# Tuning a minibinder against bacterial pyruvate synthase

The target is a 143-residue chain from bacterial pyruvate synthase, possibly a single domain of the enzyme. Its binding site combines an accessible, largely hydrophobic β-strand with neighboring helices and loops, several of which carry charged side chains.

Target sequence: MSYGNVYVAQVSMGADKNQLLKAVIEAENYPGPSLIIAYAPCISHGLKEGMGRSVANEAQAVACGYWHLYRFNPMLKEGGKNPFSLDSKEPTASFRDFIMGQVRYAAIAKQFPDVAEELFNMTEQNAKERYKSYQRLVENKID

Starting binder, an 86-residue miniprotein: GETYRLGLIFKEKGKTWIADFEIEEDEDGEVEVEHNIRPLKNKKDLDKLHSNIPPELAEKFARLLVERGFENMSKEEIAEVFKEIQ

Co-folded model of the target and the binder:
């Protein structure tokens, strides 16, 4: 899998603000197009628990593997380095506990209880497969 | 109906921008998109990012939007991109 000649990062201010700032700086310095995708849920549409929990929610999203932090910097190849950096660790927190705190998923469990378990299993499995794909990028050295 | 939000930071023409998308999908599958693009001038602008779109859609949508040059696309063209990734 290749990200091409575009700087790409996934970030979350509440989960790791230093990683986000690093990604912004790297994207500014990259001599091509850049894209940074942020996880920052809106309280009215994303968080069941309210505004005061936004930072903790973002940290938990990463800790449970709902969101992942990474940077892809194509310039690193010029120095013989892997352009992909995985900035989040292997998830250790409950994915299910996290999504039950999200309005979208809590609503699915309430409105469609007959299919909710299967949908949540698929969502969790997809998140695990995304993390595995990032791990493979870390392991695929340029040289 | 469903409402999704996606926040992006992207670099184009030597400047760094924030793009905010609001996506509404009705029960018939019709999609309407509104968006705003503004320069990233300081760290406080980062506090205004909002995203609640599912992570698997966020990555696909964001990459296609940038690949196809969303800043030059109509609202209708952006809505079609969203339909494509589902």
């Amino acid at each position: 899998m290749s990200y091409g000649n575009v700087y790409v990062a996934q970030v979350s201010m509440g989960a790791d603000k230093n990683q986000l700032l690093k990604a912004v700086i790297e994207a500014e310095n990259y001599p091509g197009p850049s894209l940074i995708i942020a996880y920052a849920p809106c309280i009215s549409h994303g968080l069941k628990e309210g505004m005061g929990r936004s930072v903790a929610n973002e940290a938990q999203a990463v800790a449970c593997g709902y969101w992942h932090l990474y940077r892809f910097n194509p310039m690193l190849k010029e120095g013989g380095k892997n352009p992909f950096s995985l900035d989040s660790k292997e998830p250790t927190a409950s994915f299910r506990d996290f999504i039950m705190g999200q309005v979208r998923y809590a609503a699915i469990a309430k409105q469609f209880p007959d299919v909710a378990e299967e949908l949540f299993n698929m969502t969790e499995q997809n998140a695990k497969e995304r993390y595995k794909s990032y791990q493979r990028l870390v392991e695929n050295k340029i040289d | 109906g469903e409402t999704y939000r996606l926040g992006l930071i992207f670099k184009e023409k030597g400047k760094t921008w924030i793009a905010d998308f609001e996506i509404e999908e009705d029960e018939d599958g019709e999609v309407e998109v509104e968006h705003n693009i503004r320069p990233l001038k300081n760290k406080k602008d980062l506090d205004k990012l909002h995203s609640n779109i599912p992570p698997e859609l966020a990555e696909k949508f964001a990459r296609l939007l940038v690949e196809r040059g969303f800043e030059n696309m109509s609202k209708e063209e952006i809505a079609e991109v969203f339909k494509e990734i589902q």

Each candidate adds one mutation to the best design so far, the incumbent, and is compared with it. All structures and binding effects here are model predictions, so experiments could tell a different story.

Candidate 1. If we introduce F10Y, the prediction is tighter binding. In the binder's first strand, Phe10 rests against the target's Leu35, whereas Tyr10 only grazes the target's Ser34. Elsewhere, binder Ser51 picks up contact with target Tyr39. The added hydroxyl makes no hydrogen bond to the target, and the contacts offer no clear reason for the gain. F10Y is carried forward in the new incumbent.

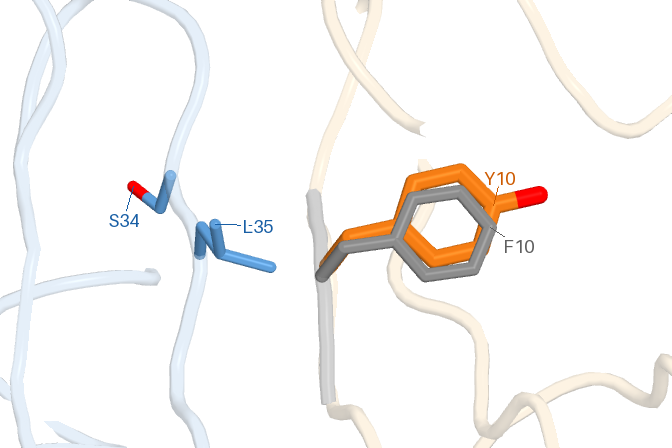
F10Y beside target Ser34 and Leu35, with the old side chain in gray, the new one in orange and target residues in blue. Each close-up shows one of several predicted models, with close polar atoms joined by dashes; the description keeps to bonds found in a majority of the models.

Candidate 2. E30D yields a binder that is expected to grip the target about as firmly as the incumbent. Position 30 lies in the binder's third strand, and neither glutamate nor aspartate makes lasting contact with the target. The mutation keeps the negative charge and removes one methylene, a modest change away from the interface. The incumbent stays.

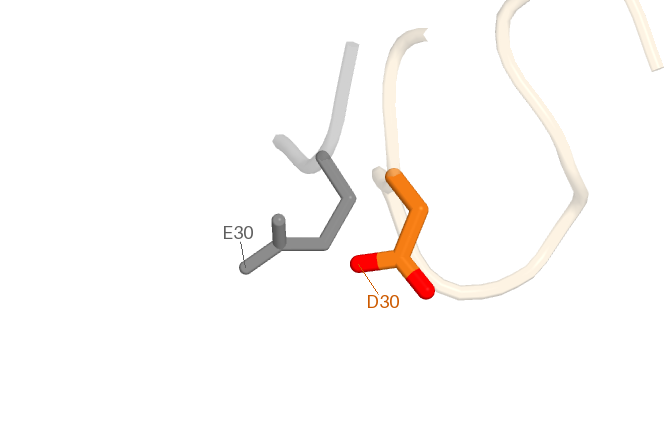
E30D, with no target residue near enough to draw.

Candidate 3. Carrying S51K, the design is predicted to be a far weaker binder than the incumbent. Ser51, in a binder loop, hydrogen-bonds to the backbone of target Ala38, lies against Tyr39 and pairs its own backbone with that of Ala40. With lysine, the model cannot place the binder with any confidence. A long, charged side chain probably does not fit where serine tucks against the target's main chain. Ser51 is kept.

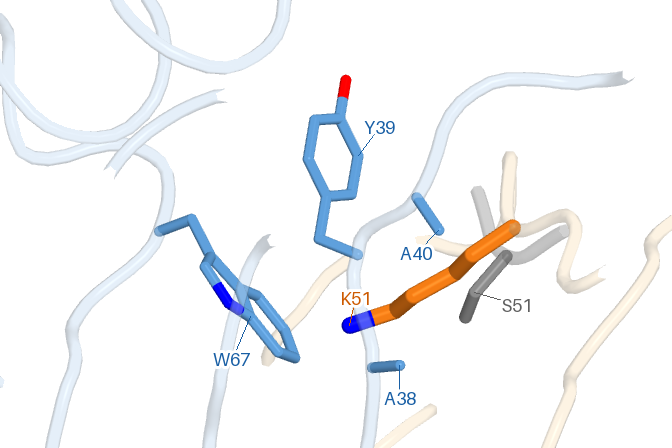
S51K with target Ala38, Tyr39, Ala40 and Trp67.

Candidate 4. If G7F is made, the binder is predicted to bind much worse. Gly7, in the first strand, shares a backbone hydrogen bond with target Ala38, and Phe7 preserves it. However, binder Glu2 and Tyr4 both lose hold of target Arg104, while binder Arg63 gains contact with target Met1. Finding room for a ring where there was only a hydrogen may displace the start of the strand. Glycine remains.

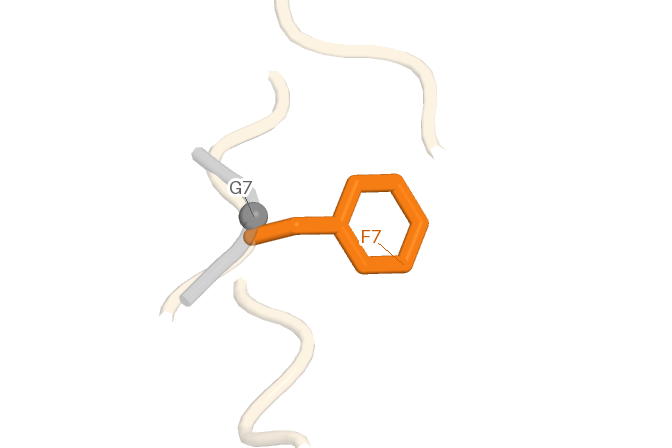
G7F, shown without target residues because none is close enough.

Candidate 5. If the binder undergoes K43R, its complex with the target is expected to form about as readily. In the binder's first helix, Lys43 brushes target Leu21, and arginine settles more fully against it. Both side chains offer a positive tip on a long hydrocarbon stem, and either stem seems adequate beside this leucine. The incumbent is unchanged.

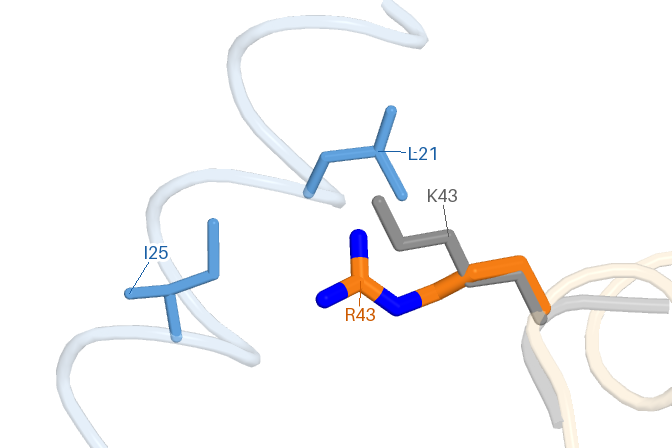
K43R near target Leu21 and Ile25.

Candidate 6. For the T16V variant, predicted binding stays essentially unchanged. Thr16, in the binder's second strand, has only slight contact with target Glu28 in the incumbent. Valine, similar in shape but with a methyl in place of the hydroxyl, sits more closely against that residue, and binder Glu59 gains contact with target Ile37. The hydroxyl appears dispensable, but removing it brings no advantage, so Thr16 stays.

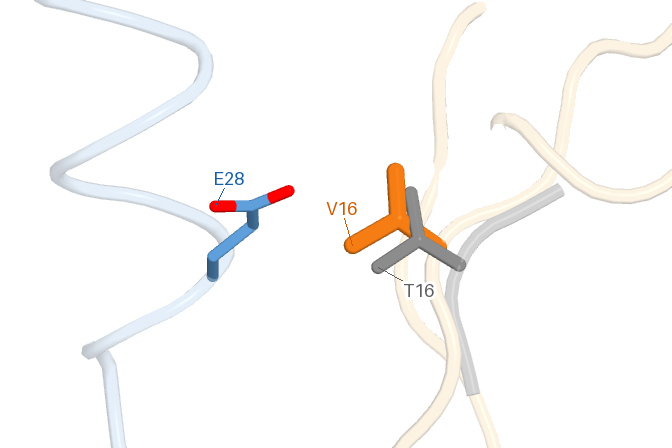
T16V beside target Glu28.

Candidate 7. If we introduce S51I, the model shows looser binding. Isoleucine in this binder loop presses against target Ile37, Ala38 and Tyr39 and keeps the backbone bond to Ala40. It cannot make serine's side-chain hydrogen bond to Ala38, though, and the backbone bond between binder Gly7 and Ala38 disappears too. Together with the lysine result, this suggests that the spot suits a small hydrogen-bonding side chain. Serine is retained.

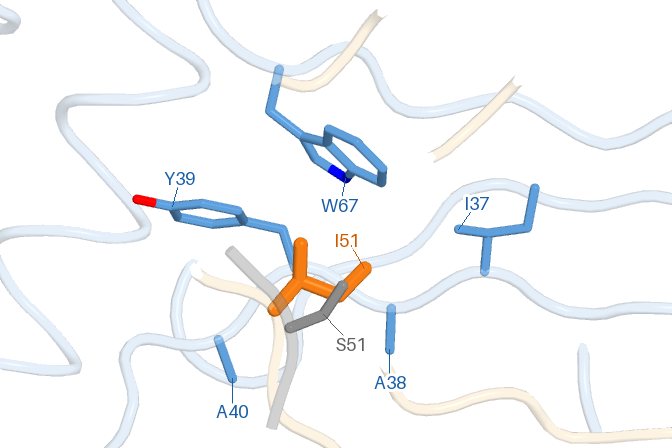
S51I among target Ile37, Ala38, Tyr39, Ala40 and Trp67.

Candidate 8. K11H yields a binder that is predicted to grip the target less firmly than the incumbent. From the first strand, Lys11 reaches the backbone of target Ala27, Glu28 and Tyr30 and hydrogen-bonds to all three. Histidine lies against Ala27 and Glu28 and preserves the main-chain pairing with target Ser34, but loses those side-chain bonds. Carbonyl oxygens at the end of a helix welcome a positive group, which the shorter, mostly neutral histidine probably cannot supply. Lys11 stays.

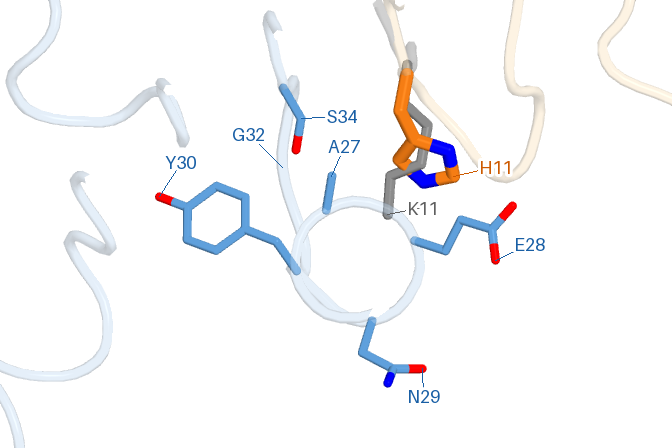
K11H with target Ala27, Glu28, Tyr30 and Ser34.

Candidate 9. Carrying L46E, the design is expected to be a weaker binder than the incumbent. Leu46, in the binder's first helix, leans on target Val24, and glutamate does the same. Binder Lys11 trades its backbone partner Glu28 for target Gly32, and binder Ser51 loses contact with target Tyr39. The likely cost is placing a carboxylate against a greasy surface, where it gives up water and finds no compensating charge. Leucine is kept.

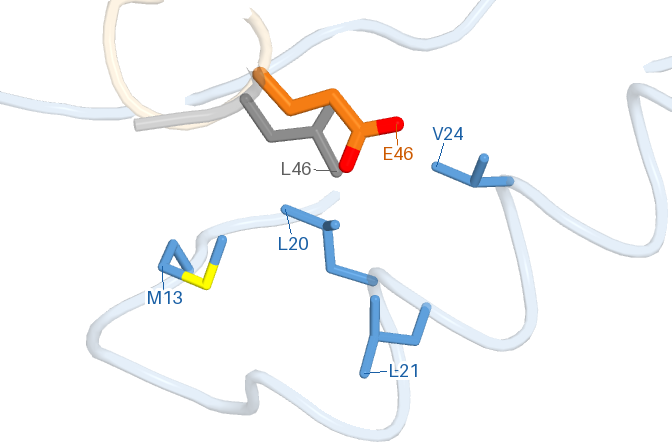
L46E facing target Met13, Leu20, Leu21 and Val24.

Candidate 10. If R63H is made, the binder is predicted to bind about equally well. Arg63, in the binder's second helix, skims target Ser2, Tyr3 and Leu35. Histidine makes fuller contact, nestling against the target's Met1, Tyr3, Val8 and Leu35. The closer fit brings no net gain, which suggests that this patch by the start of the target chain is not very selective. The incumbent stands.

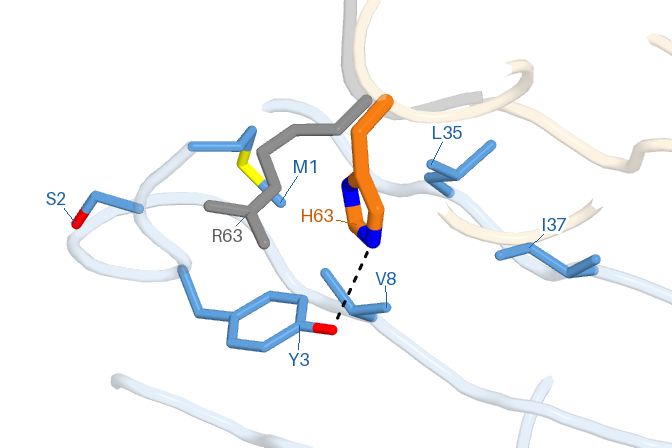
R63H near target Met1, Ser2, Tyr3, Val8 and Leu35.

Candidate 11. If the binder undergoes A58M, the complex is expected to form less readily. Ala58, in the second helix, sits against target Trp67, and methionine extends to Ile37 as well. Meanwhile, the Gly7 bond to target Ala38 and the Ser51 contact with target Tyr39 vanish. Binder Val66 moves from target Leu35 to Tyr3 and Val6, and binder Phe70 meets target Pro33. The larger side chain seems to wedge the helix aside and disturb the strand pairing. Alanine remains.

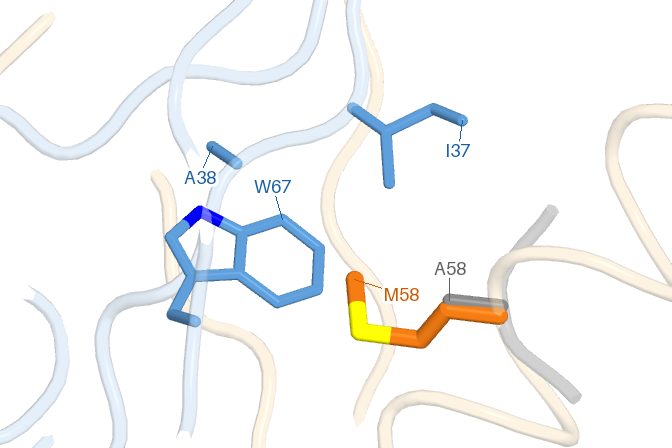
A58M with target Ile37, Ala38 and Trp67.

Candidate 12. For the E2D variant, predicted binding holds steady. Glu2, at the start of the binder's first strand, forms a salt bridge with target Arg104, and aspartate forms it too. Arginine is long and flexible, so it can plausibly meet a carboxylate on either length of side chain. With nothing gained, the incumbent keeps Glu2.

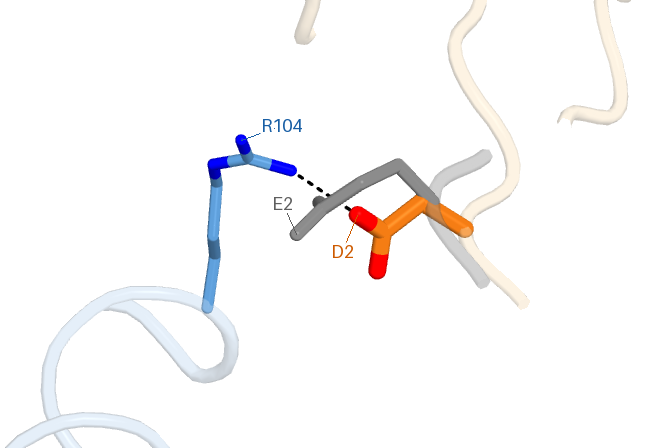
E2D beside target Arg104.

Candidate 13. If we introduce I9A, we see looser predicted binding. Binder Ile9 engages target Ile36 through both a backbone hydrogen bond and side-chain packing, and alanine retains only the bond. Binder Leu8 and Ser51 also lose contact with target Ile37 and Tyr39, respectively, although binder Asp47 gains target Met13. Strand pairing apparently needs hydrophobic support here, and a branched side chain both provides it and favors strand geometry. Ile9 stays.

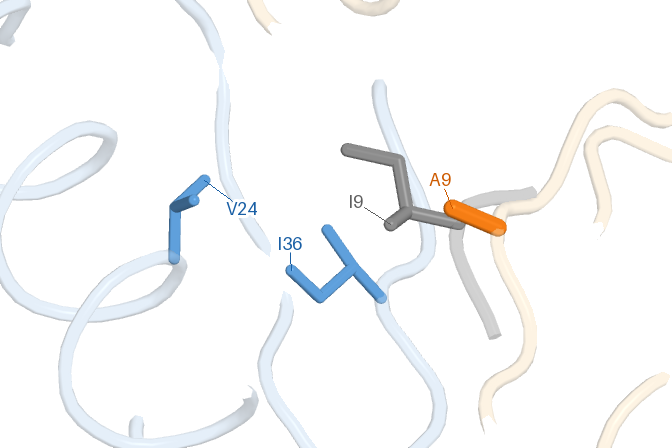
I9A near target Val24 and Ile36.

Candidate 14. E2W yields a binder that, in the model, grips the target less firmly than the incumbent. The salt bridge from binder Glu2 to target Arg104 is gone, and binder Ser51 slips away from target Tyr39. Tryptophan can stack against arginine in principle, but here it finds no stable partner on the target. Since aspartate is tolerated, negative charge is probably what this position contributes. Glutamate is retained.

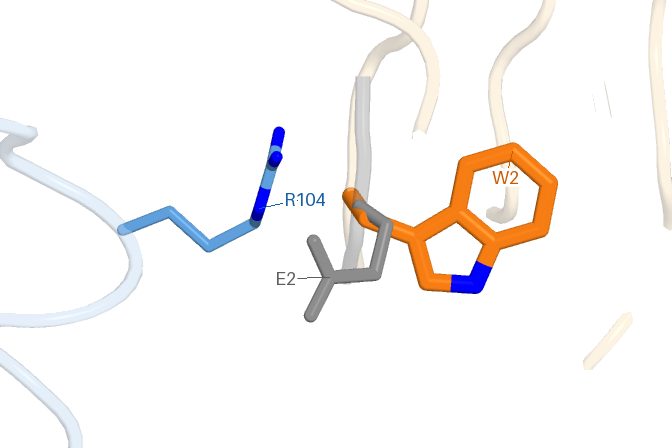
E2W beside target Arg104.

Candidate 15. Carrying Y10I, the design is predicted to bind much as the incumbent does. Binder Tyr10 grazes target Ser34, and isoleucine lightly touches both Ser34 and Leu35. Binder Leu65 takes over contact with Leu35 from Val66, which shifts to target Tyr3 and Val6, while Ser51 loses target Tyr39. Because isoleucine matches tyrosine, neither the ring nor the hydroxyl seems essential, and phenylalanine's poorer showing remains unexplained. Tyr10 stays.

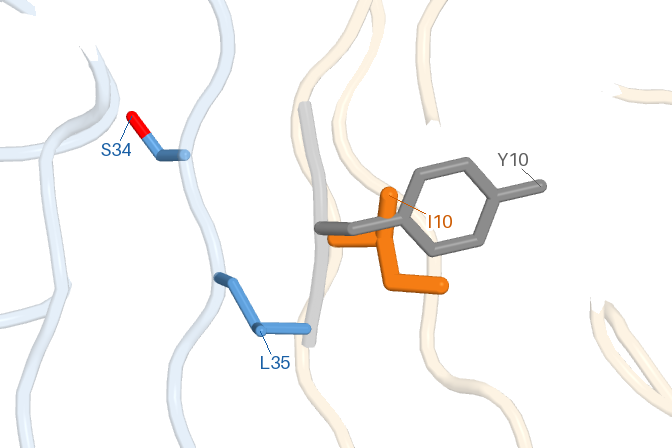
Y10I next to target Ser34 and Leu35.

Candidate 16. If K75D is made, the binder is expected to bind better. Position 75 is in the binder's third helix, and neither residue has a persistent contact with the target. The only interface change is that binder Ser51 loses target Tyr39, so that contact is evidently not required. The charge reversal might help the binder's fold or overall electrostatics, but the contacts do not account for the gain. K75D joins F10Y in the incumbent.

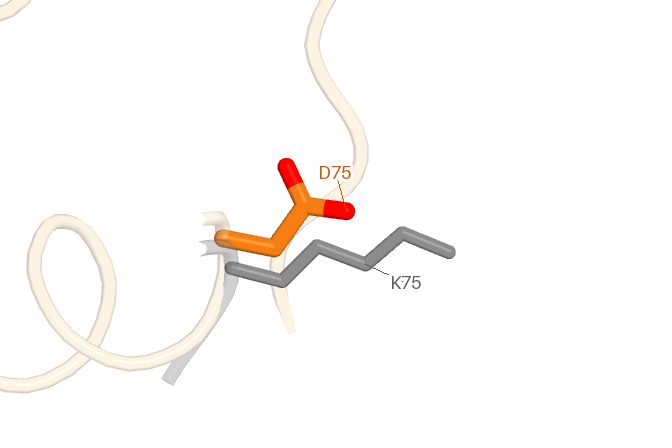
K75D, with no target residue within drawing range.

Candidate 17. If the binder undergoes N36S, the complex is predicted to form more readily. Binder residue 36 lies in the third strand and has no steady contact with the target as either asparagine or serine. Elsewhere, binder His50 loses contact with target Cys42. Serine generally suits a β-strand somewhat better than asparagine, so an indirect effect on the binder's sheet is possible, though unproven. The incumbent now carries N36S too.

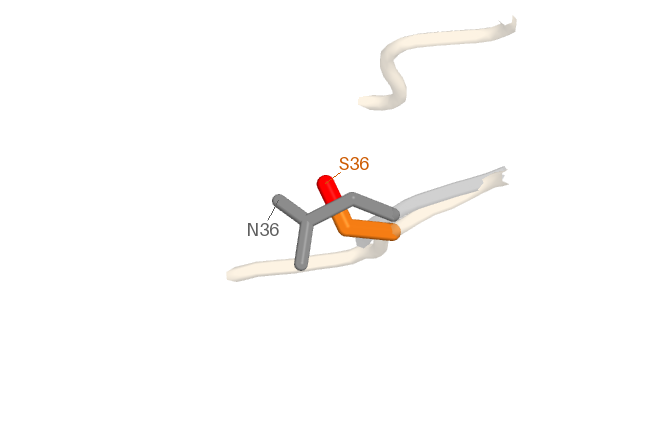
N36S, with no target residue close enough to appear.

Candidate 18. For the L57K variant, predicted binding deteriorates sharply. Position 57, in the binder's second helix, makes no lasting target contact before or after. Binder His50 regains target Cys42 and binder Asn52 adds a backbone hydrogen bond to target Arg104, so the contacts do not explain the drop. Leucine may help seat this helix against the rest of the binder, a job poorly suited to charged lysine. Leu57 is kept.

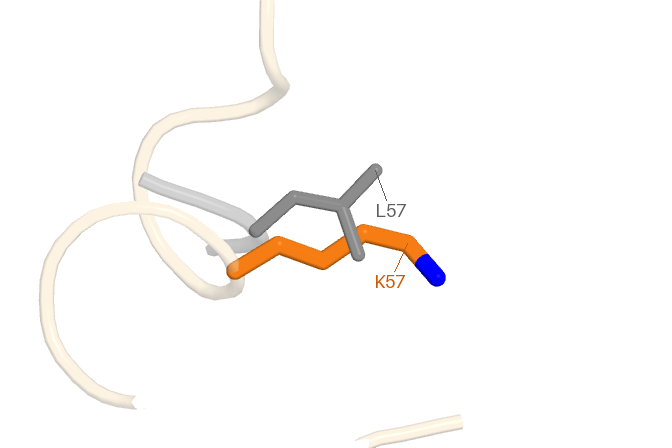
L57K, with no target residue nearby to show.

The best design overall is candidate 17, which combines F10Y, N36S and K75D. It is predicted to bind far better than the starting design, and its interface is modelled with confidence.

Final sequence: GETYRLGLIYKEKGKTWIADFEIEEDEDGEVEVEHSIRPLKNKKDLDKLHSNIPPELAEKFARLLVERGFENMSDEEIAEVFKEIQ

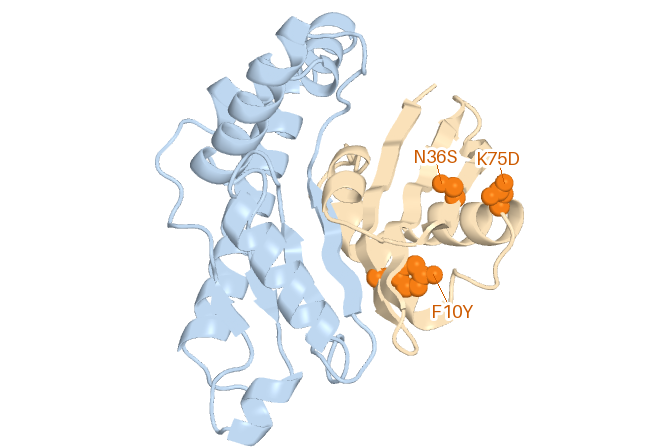
The final complex, with the target in pale blue, the binder in pale orange and side chains that differ from the start as orange spheres.

So what does this target want? The predictions favor a binder strand that pairs with target Ser34, Ile36 and Ala38 through binder Lys11, Ile9 and Gly7. Along it, they favor glycine at 7, a substantial hydrophobic side chain at 9, and a long, positive one at 11 to reach the target's backbone near Glu28. An acid at binder position 2, either glutamate or aspartate, suits target Arg104.

Around that strand, the predictions favor a small hydrogen-bonding serine at binder position 51 against target Ala38, compact alanine at 58 against target Trp67, and leucine at 46 on the hydrophobic patch around target Met13, Leu20 and Val24. The final model also places binder Leu8, Ala62 and Val66 over target Leu35 and Ile37, with binder Glu56 bridging to target Arg130 and Glu59 bonding to target Tyr134, though no candidate varies these. Binder positions 16, 30, 43 and 63 each tolerate the one substitution tried.

The things to avoid are bulk at binder positions 7, 51 and 58, charge in place of leucine at 46 or 57, and removal of the charge at 2 or 11. Extra contacts alone are a poor guide, especially when they cost a hydrogen bond to the target's backbone. The predictions favor preserving that bonded core and exploring outside it, where Tyr10, Ser36 and Asp75 each improve computed binding while making little or no contact with the target.